The target is a DUF309 domain-containing protein from Paenibacillus.

Target sequence: MREYPEAYVSYLVEFHAKRDFFECHELLEEYWKEVPDSPYSDLWVGLIQLAVALYHERRGNIAGAAKMMKSAIGKLSDERIYELGIDAAKLLPLLRDRSAMLHGSSIKNYADMNIPLVHKELEQACIDVCRSQGLVWHSASEMTNRELLDRHTRRDRSEVIKERERQQALKQLQRETRH

Starting minibinder sequence: MRSREELDELIRAYRREADQATTADEMRAIYRRYQARYEEEFKPDASPADHERFQKIVRYYFDFQASFFLE

Predicted structure:
Amino acid sequence: MREYPEAYVSYLVEFHAKRDFFECHELLEEYWKEVPDSPYSDLWVGLIQLAVALYHERRGNIAGAAKMMKSAIGKLSDERIYELGIDAAKLLPLLRDRSAMLHGSSIKNYADMNIPLVHKELEQACIDVCRSQGLVWHSASEMTNRELLDRHTRRDRSEVIKERERQQALKQLQRETRH
Amino acid sequence: MRSREELDELIRAYRREADQATTADEMRAIYRRYQARYEEEFKPDASPADHERFQKIVRYYFDFQASFFLE
């Protein structure tokens, strides 16, 4: 039985059940940095970039989406992708068609994308996680959920304000001690 | 002699400052400043592996940040 990193299974659940593409990026980035010598290092980046591309497209940032999708395709063309349980023969044409649309003049309304899985035990593990959390595998994006759609801008402002105040105080102290 | 931990702190500092950038020019200036700090303070002592790690992670963050400033 194949084993998959927990971060990768969590990425797939977030991608397909919550459509929380920013969380996909956070989860897999943290794992990617922990395993710098992984033979799948570039594939982790490609999966991150795919999620970021869809995040941008869903928000209407077509230029950002196009750039990220092109980068993702370059990373995901690695033959090792099959070892991650992904059906590359189905995935890569989907990504190339999406990239062509994003770079073209006739932009379609956003529609969710699914990563086709060929390893049935991986898909079943994702479904089981969904069941345990009350999620539905292959759910549609909640297009009215502003926290989901704008995740990068909607963090707790109190922490941002506290950090800015801390940095400003440090800079003021440095000025006062340089005389 | 700079350690792996000191290199990782430089990367974290770059990310924190880059996350606060509000313009593409600011983002690029931050990137150039941290590349210059790396070249001056770390690169003379960096192993090939540490060099590759720094460049891979910093370019990854730069591409991510840049995607928000296109158009």
């Amino acid at each position: 039985m194949r084993e998959y990193p927990e971060a990768y299974v969590s990425y797939l659940v977030e991608f397909h059940a919550k459509r929380d593409f920013f969380e996909c990026h956070e989860l897999l980035e943290e794992y990617w940095k922990e395993v710098p010598d992984s033979p799948y290092s570039d594939l982790w980046v490609g999966l991150i970039q795919l999620a970021v591309a869809l995040y941008h497209e869903r928000r209407g940032n077509i230029a950002g989406a196009a750039k990220m999708m092109k980068s993702a395709i370059g990373k995901l063309s690695d033959e090792r992708i099959y070892e991650l349980g992904i059906d590359a023969a189905k995935l890569l044409p989907l990504l190339r068609d999406r990239s062509a649309m994003l770079h073209g003049s006739s932009i379609k309304n956003y529609a969710d994308m699914n990563i086709p899985l060929v390893h049935k035990e991986l898909e079943q593990a994702c479904i089981d996680v969904c069941r345990s959390q009350g999620l539905v595998w292959h759910s549609a994006s909640e297009m009215t959920n502003r926290e989901l759609l704008d995740r990068h801008t909607r963090r707790d402002r109190s922490e941002v304000i506290k950090e800015r105040e801390r940095q400003q105080a440090l800079k003021q102290l440095q000025r006062e001690t340089r005389h | 002699m700079r350690s792996r931990e000191e290199l990782d702190e430089l990367i974290r500092a770059y990310r924190r400052e880059a996350d606060q950038a509000t313009t593409a020019d600011e983002m690029r200036a931050i990137y150039r400043r941290y590349q210059a700090r790396y070249e001056e303070e770390f690169k003379p002592d960096a192993s090939p592996a540490d060099h590759e790690r720094f460049q891979k992670i910093v370019r990854y963050y730069f591409d991510f940040q840049a995607s928000f400033f296109l158009e």

Every structure and binding outcome here is computed, not measured.

## Round 1

Q: What happens to binding with the binder replacements tyrosine 60 to phenylalanine, phenylalanine 64 to threonine, serine 67 to lysine and phenylalanine 68 to serine?

A: Predicted binding falls sharply, and no reliable complex emerges. These positions line the binder's third helix, where Tyr60 meets the target's Trp32, Phe64 its Val52, and Ser67 and Phe68 its His56. Removing two rings probably strips away much of the hydrophobic contact, though no single replacement can be blamed. The starting design remains the parent sequence, the best so far.

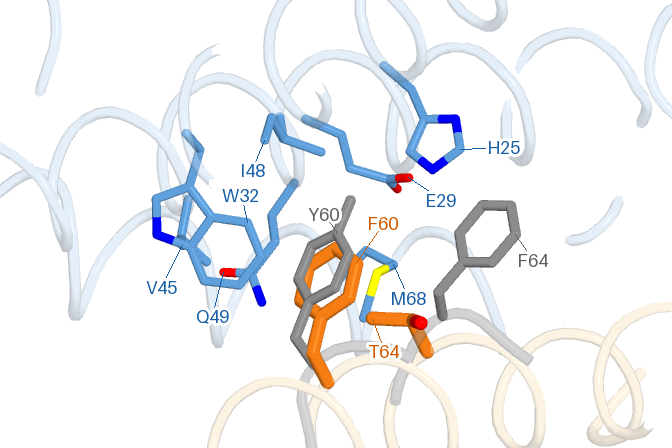
Tyrosine 60 to phenylalanine and phenylalanine 64 to threonine, laid onto the earlier pose near target His25, Glu29 and Trp32, with old side chains gray, new ones orange and target residues blue. In every panel, a dashed line is a polar contact in that particular model; the description keeps to bonds found in a majority of the models.

## Round 2

Q: Will tyrosine 60 to serine let the binder engage the target more strongly?

A: No, it is predicted to engage far less strongly. Tyr60 hydrogen-bonds to the target's His25 and Glu29 and rests against Glu29, Trp32 and Ile48. Serine keeps Trp32 and meets Val45, but loses the rest as the binder shifts. It is probably too small to fill this site, and is dropped.

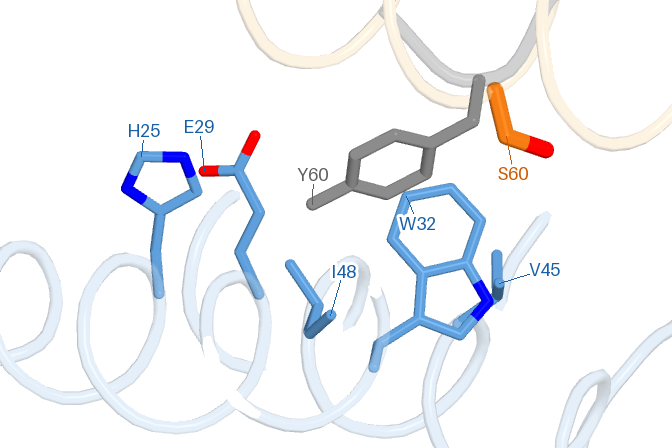
Tyrosine 60 to serine, with target His25, Glu29, Trp32 and Ile48.

## Round 3

Q: How do isoleucine 57 to leucine, serine 67 to alanine, leucine 70 to alanine and glutamate 71 to aspartate alter the way the binder recognises the target?

A: Predicted recognition worsens greatly, with no dependable docking. In the parent sequence, Ile57 touches the target's Trp32, Ser67 hydrogen-bonds to its His56, Leu70 covers its Ala63 and Lys67, and Glu71 grazes its Ala63. The alanines remove a hydroxyl and a hydrophobic side chain, and either loss could matter. None of the four is kept.

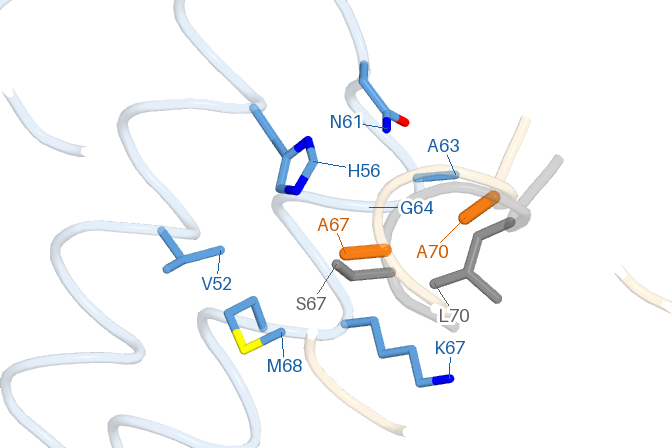
Serine 67 to alanine and leucine 70 to alanine, with target His56, Asn61, Ala63 and Lys67.

## Round 4

Q: Verdict on tyrosine 60 to phenylalanine alone?

A: Neutral, by prediction. Phenylalanine gives up the hydrogen bonds to the target's His25 and Glu29, but still lies against Glu29, Trp32 and Ile48, and adds Val45. Compared with serine, this suggests that the ring matters much more than the hydroxyl. The parent sequence retains tyrosine.

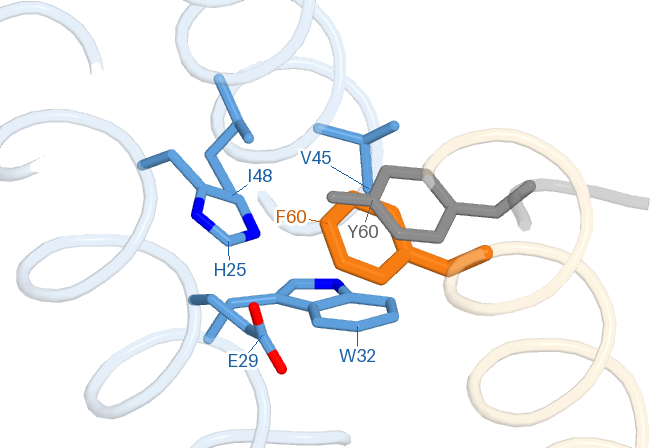
Tyrosine 60 to phenylalanine, with target Glu29, Trp32, Val45 and Ile48.

## Round 5

Q: What happens to binding in the phenylalanine 64 to glutamine variant?

A: It is predicted to drop steeply. Phe64 sits against the target's His25 and Val52, whereas glutamine only brushes these and their neighbours. Binder Tyr60 also loses its hydrogen bond to His25. A flexible, polar amide seems a poor substitute for a flat ring on this largely nonpolar patch, and Phe64 stays.

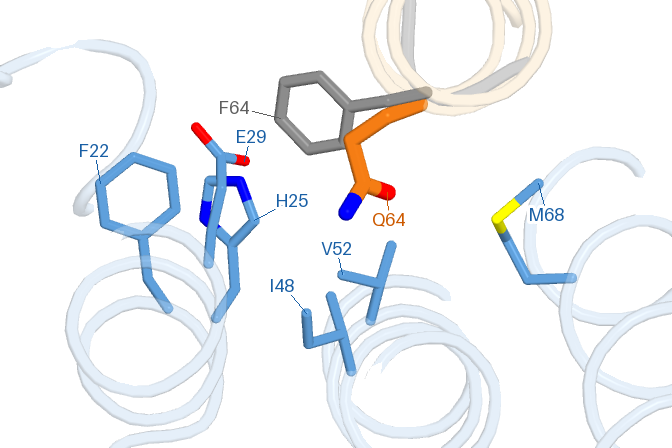
Phenylalanine 64 to glutamine, with target Phe22, His25 and Val52.

## Round 6

Q: Will lysine 56 to isoleucine, tyrosine 60 to leucine, aspartate 63 to proline and leucine 70 to proline let the binder engage the target more strongly?

A: No, predicted engagement is much weaker, and the binder has no credible placement. Binder Lys56 and Asp63 make only light contact beforehand, but the Tyr60 ring disappears and two prolines enter the binding helix. Proline lacks a backbone amide hydrogen and may distort that helix, although its effect is not isolated. The set is discarded.

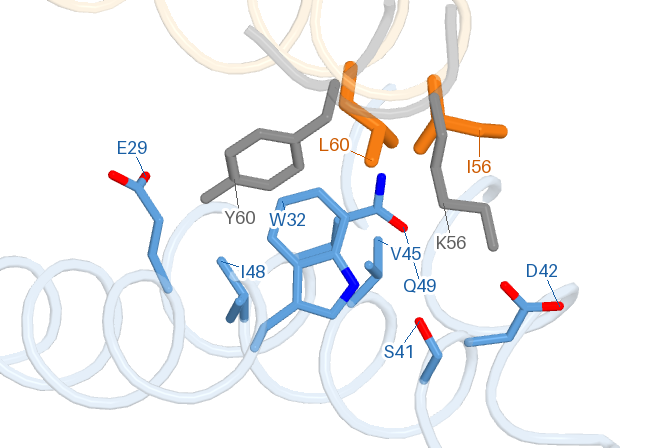
Tyrosine 60 to leucine and lysine 56 to isoleucine, laid onto the earlier pose near target Trp32, Ser41 and Ile48.

## Round 7

Q: How does phenylalanine 68 to isoleucine alter the way the binder recognises the target?

A: Recognition is predicted to be far poorer. Phe68 nestles among the target's Tyr55, His56 and His152. Isoleucine loses Tyr55 and only skims the histidines and Asn61. Hydrophobicity alone appears insufficient, probably because a short, branched side chain cannot span these aromatic residues. The parent sequence stands.

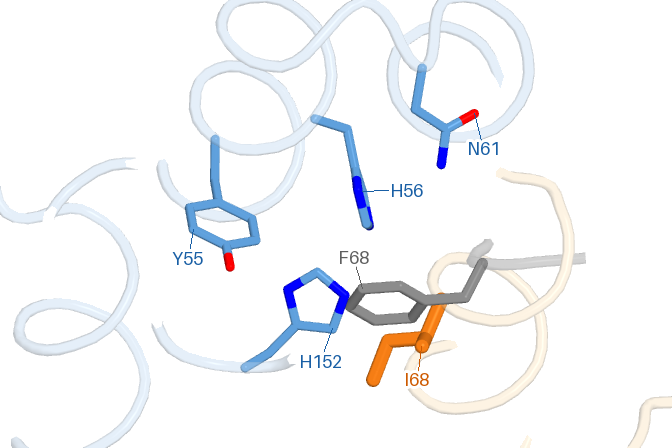
Phenylalanine 68 to isoleucine, with target Tyr55, His56 and His152.

## Round 8

Q: Verdict on lysine 56 to isoleucine, tyrosine 60 to phenylalanine, phenylalanine 64 to glutamine and leucine 70 to asparagine?

A: Strongly detrimental in the prediction, which yields no trustworthy complex. Phe60 is tolerated alone, while Gln64 alone is very damaging, so losing the ring against the target's His25 and Val52 could be enough. Polar Asn70 may also suit the target's Ala63 less well than leucine does. Nothing carries forward.

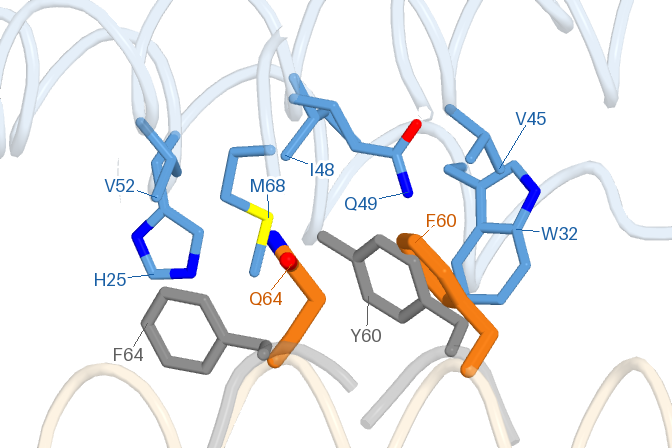
Tyrosine 60 to phenylalanine and phenylalanine 64 to glutamine, with target His25, Trp32, Ile48 and Val52.

## Round 9

Q: What happens to binding in the arginine 12 to glutamate variant?

A: It likely goes up, according to the prediction. Position 12, in the binder's first helix, has no steady target contact with either side chain. Nearby, binder Arg15 loses both a salt bridge to the target's Glu29 and an unfavourable closeness to its Lys33, while Tyr60 loses the hydrogen bond to His25. The charge reversal may act indirectly, but the contacts do not explain the gain. This variant becomes the parent sequence.

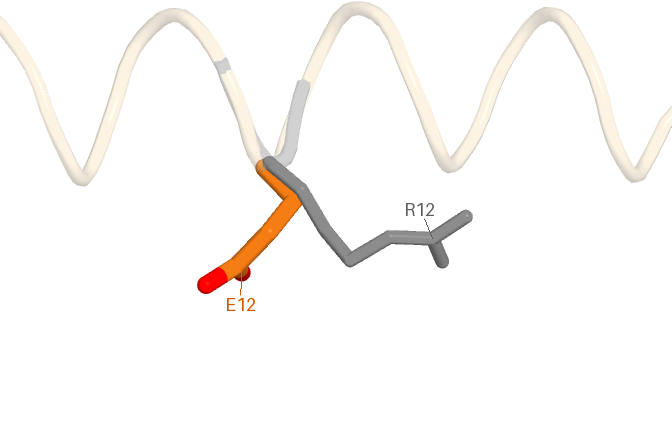
Arginine 12 to glutamate, with no target residue close enough to draw.

## Round 10

Q: Will tyrosine 60 to aspartate let the binder engage the target more strongly?

A: No, far less strongly, as modelled. The binder shifts, and position 60 loses the target's Glu29 and Ile48 while touching Trp32 and Val45. Asp60 forms a salt bridge with the target's Lys75, but also approaches its like-charged Asp42. As with serine, the missing ring is the likely problem, and the replacement is not kept.

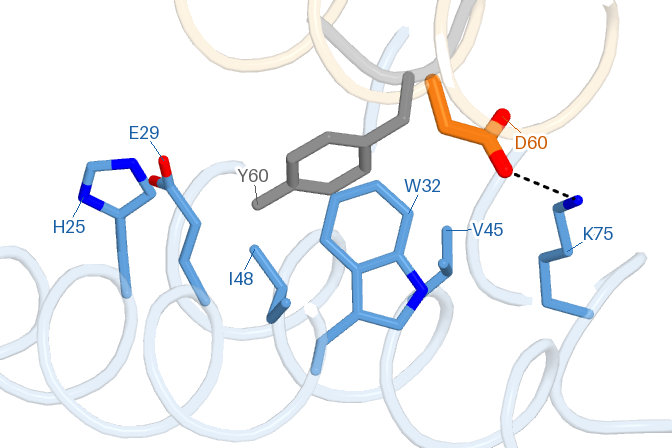
Tyrosine 60 to aspartate, with target Glu29, Trp32, Val45 and Lys75.

## Round 11

Q: How do arginine 53 to tyrosine, lysine 56 to tyrosine, tyrosine 60 to histidine and aspartate 63 to threonine alter the way the binder recognises the target?

A: Modelled recognition worsens greatly. Tyr53 trades a hydrogen bond to the target's Lys33 backbone for contact with Pro36, Tyr56 gains hydrogen bonds to Trp32, Ser41 and Asp42, and Thr63 remains marginal. However, the binder shifts: His60 misses the target's Glu29 and Ile48, Phe64 leaves Val52, and Ser67 loses its hydrogen bond to His56. New peripheral bonds apparently cannot offset a disturbed centre. All four are dropped.

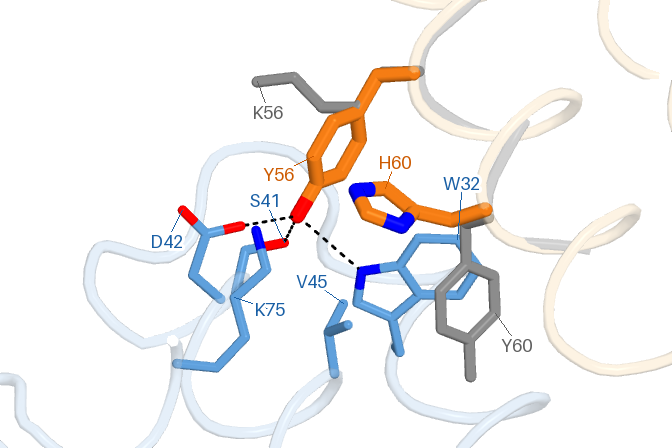
Tyrosine 60 to histidine and lysine 56 to tyrosine, with the old binder laid onto the new pose near target Trp32, Ser41 and Asp42.

## Round 12

Q: Verdict on arginine 53 to tyrosine, tyrosine 61 to arginine, phenylalanine 64 to arginine and glutamate 71 to tryptophan?

A: Predicted to be highly detrimental, with no convincing bound arrangement. Binder Arg53 and Tyr61 previously hydrogen-bond to the target's Lys33, and Glu71 hardly reaches Ala63. Arg61 could repel Lys33, and Arg64 puts a charge where a ring meets the target's Val52. Their separate effects are unknown, and the parent sequence is unchanged.

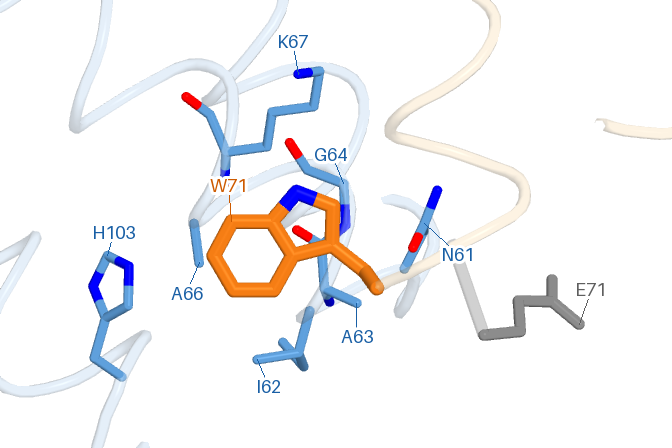
Glutamate 71 to tryptophan, laid onto the earlier pose near target Asn61, Ala63 and Lys67.

## Round 13

Q: What happens to binding in the phenylalanine 68 to methionine variant?

A: Expected binding goes down substantially. Methionine maintains contact with the target's His56 and His152 but, like isoleucine, loses Tyr55. Both results suggest that this site needs the breadth and rigidity of an aromatic ring. Phe68 is retained.

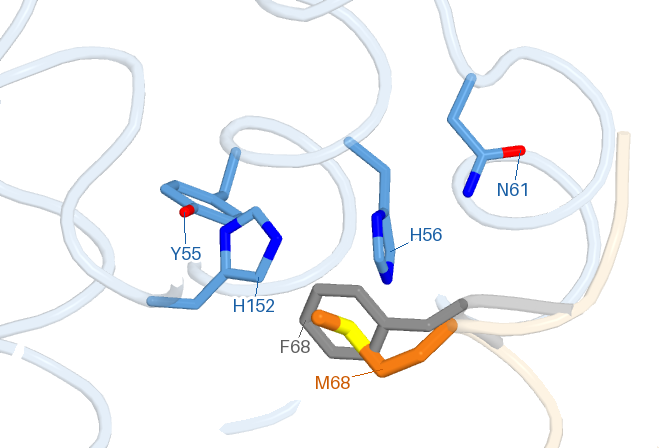
Phenylalanine 68 to methionine, with target Tyr55, His56 and His152.

## Round 14

Q: Will arginine 2 to lysine, alanine 13 to glutamate, isoleucine 57 to threonine and alanine 66 to methionine let the binder engage the target more strongly?

A: Yes, it is predicted to engage more strongly. Binder positions 2 and 13 have no steady target contact before or after, and position 66 still only grazes the target's Lys67. Thr57 keeps the target's Trp32 but releases Lys33. Elsewhere, binder Arg4 gains a salt bridge to Asp37 and Asp19 a backbone hydrogen bond to Arg157, while Arg53 and Tyr61 lose their bonds to Lys33. The new outer contacts may help, but no single replacement can be credited. All four enter the parent sequence.

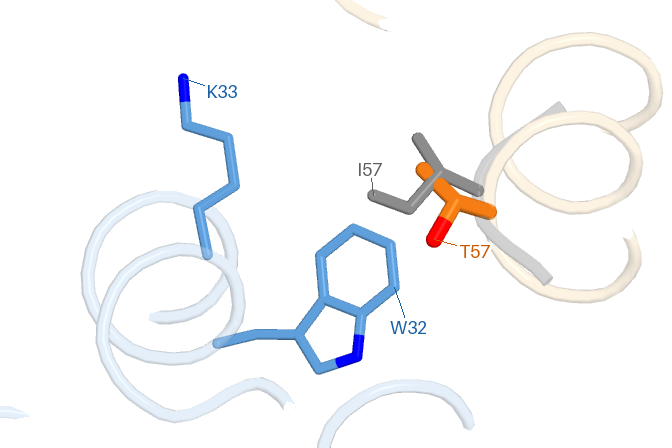
Isoleucine 57 to threonine, with target Trp32 and Lys33.

## Round 15

Q: How do glutamine 20 to arginine, aspartate 63 to tyrosine, glutamine 65 to methionine and leucine 70 to glutamate alter the way the binder recognises the target?

A: Computed recognition worsens markedly. Arg20 loses a light touch on the target's Val160, Tyr63 forfeits the salt bridge to its Lys67, and Met65 cannot keep the hydrogen bond to its Arg164. Glu70 forms its own bridge to Lys67 but loses the target's Gly64. That bridge seemingly fails to repay the combined losses, and the set is rejected.

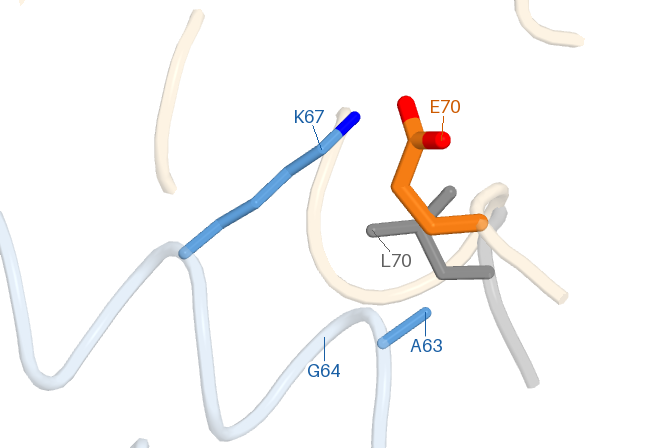
Leucine 70 to glutamate, with the old binder laid onto the new pose near target Ala63, Gly64 and Lys67.

## The resulting design

The best design comes from round 14 and carries Lys2, Glu12, Glu13, Thr57 and Met66. Its interface is confidently modelled, and its predicted binding is far better than the starting design's.

Final sequence: MKSREELDELIEEYRREADQATTADEMRAIYRRYQARYEEEFKPDASPADHERFQKTVRYYFDFQMSFFLE

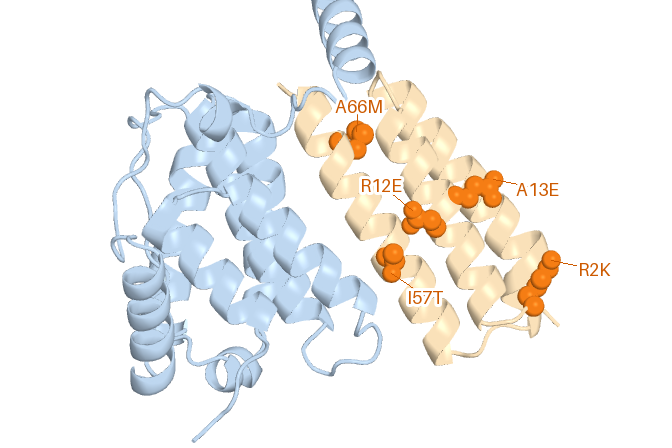
The final complex, with the target pale blue, the binder pale orange and side chains that differ from the start as orange spheres.

## What this target wants

The predictions favor three aromatic side chains along one face of the binder's third helix. Position 60 takes tyrosine or phenylalanine against the target's Glu29, Trp32, Val45 and Ile48. Position 64 favors phenylalanine against Phe22, His25 and Val52, as does position 68 against Tyr55, His56 and His152.

Supporting roles are less certain because they are never tested singly. Binder Ser67 offers a small hydrogen-bonding group to the target's His56, and Leu70 gives hydrophobic cover to Ala63, Gly64 and Lys67. Around the edge, binder Arg4, Asp19, Lys56 and Asp63 pair with the target's oppositely charged Asp37, Arg157, Asp42 and Lys67, respectively, and Gln65 hydrogen-bonds to its Arg164.

The predictions argue against serine or aspartate at binder position 60, glutamine at 64, isoleucine or methionine at 68 and, more tentatively, prolines in the binding helix. They favor keeping the three rings and varying the periphery, where glutamate at 12 improves predicted binding without a steady contact of its own.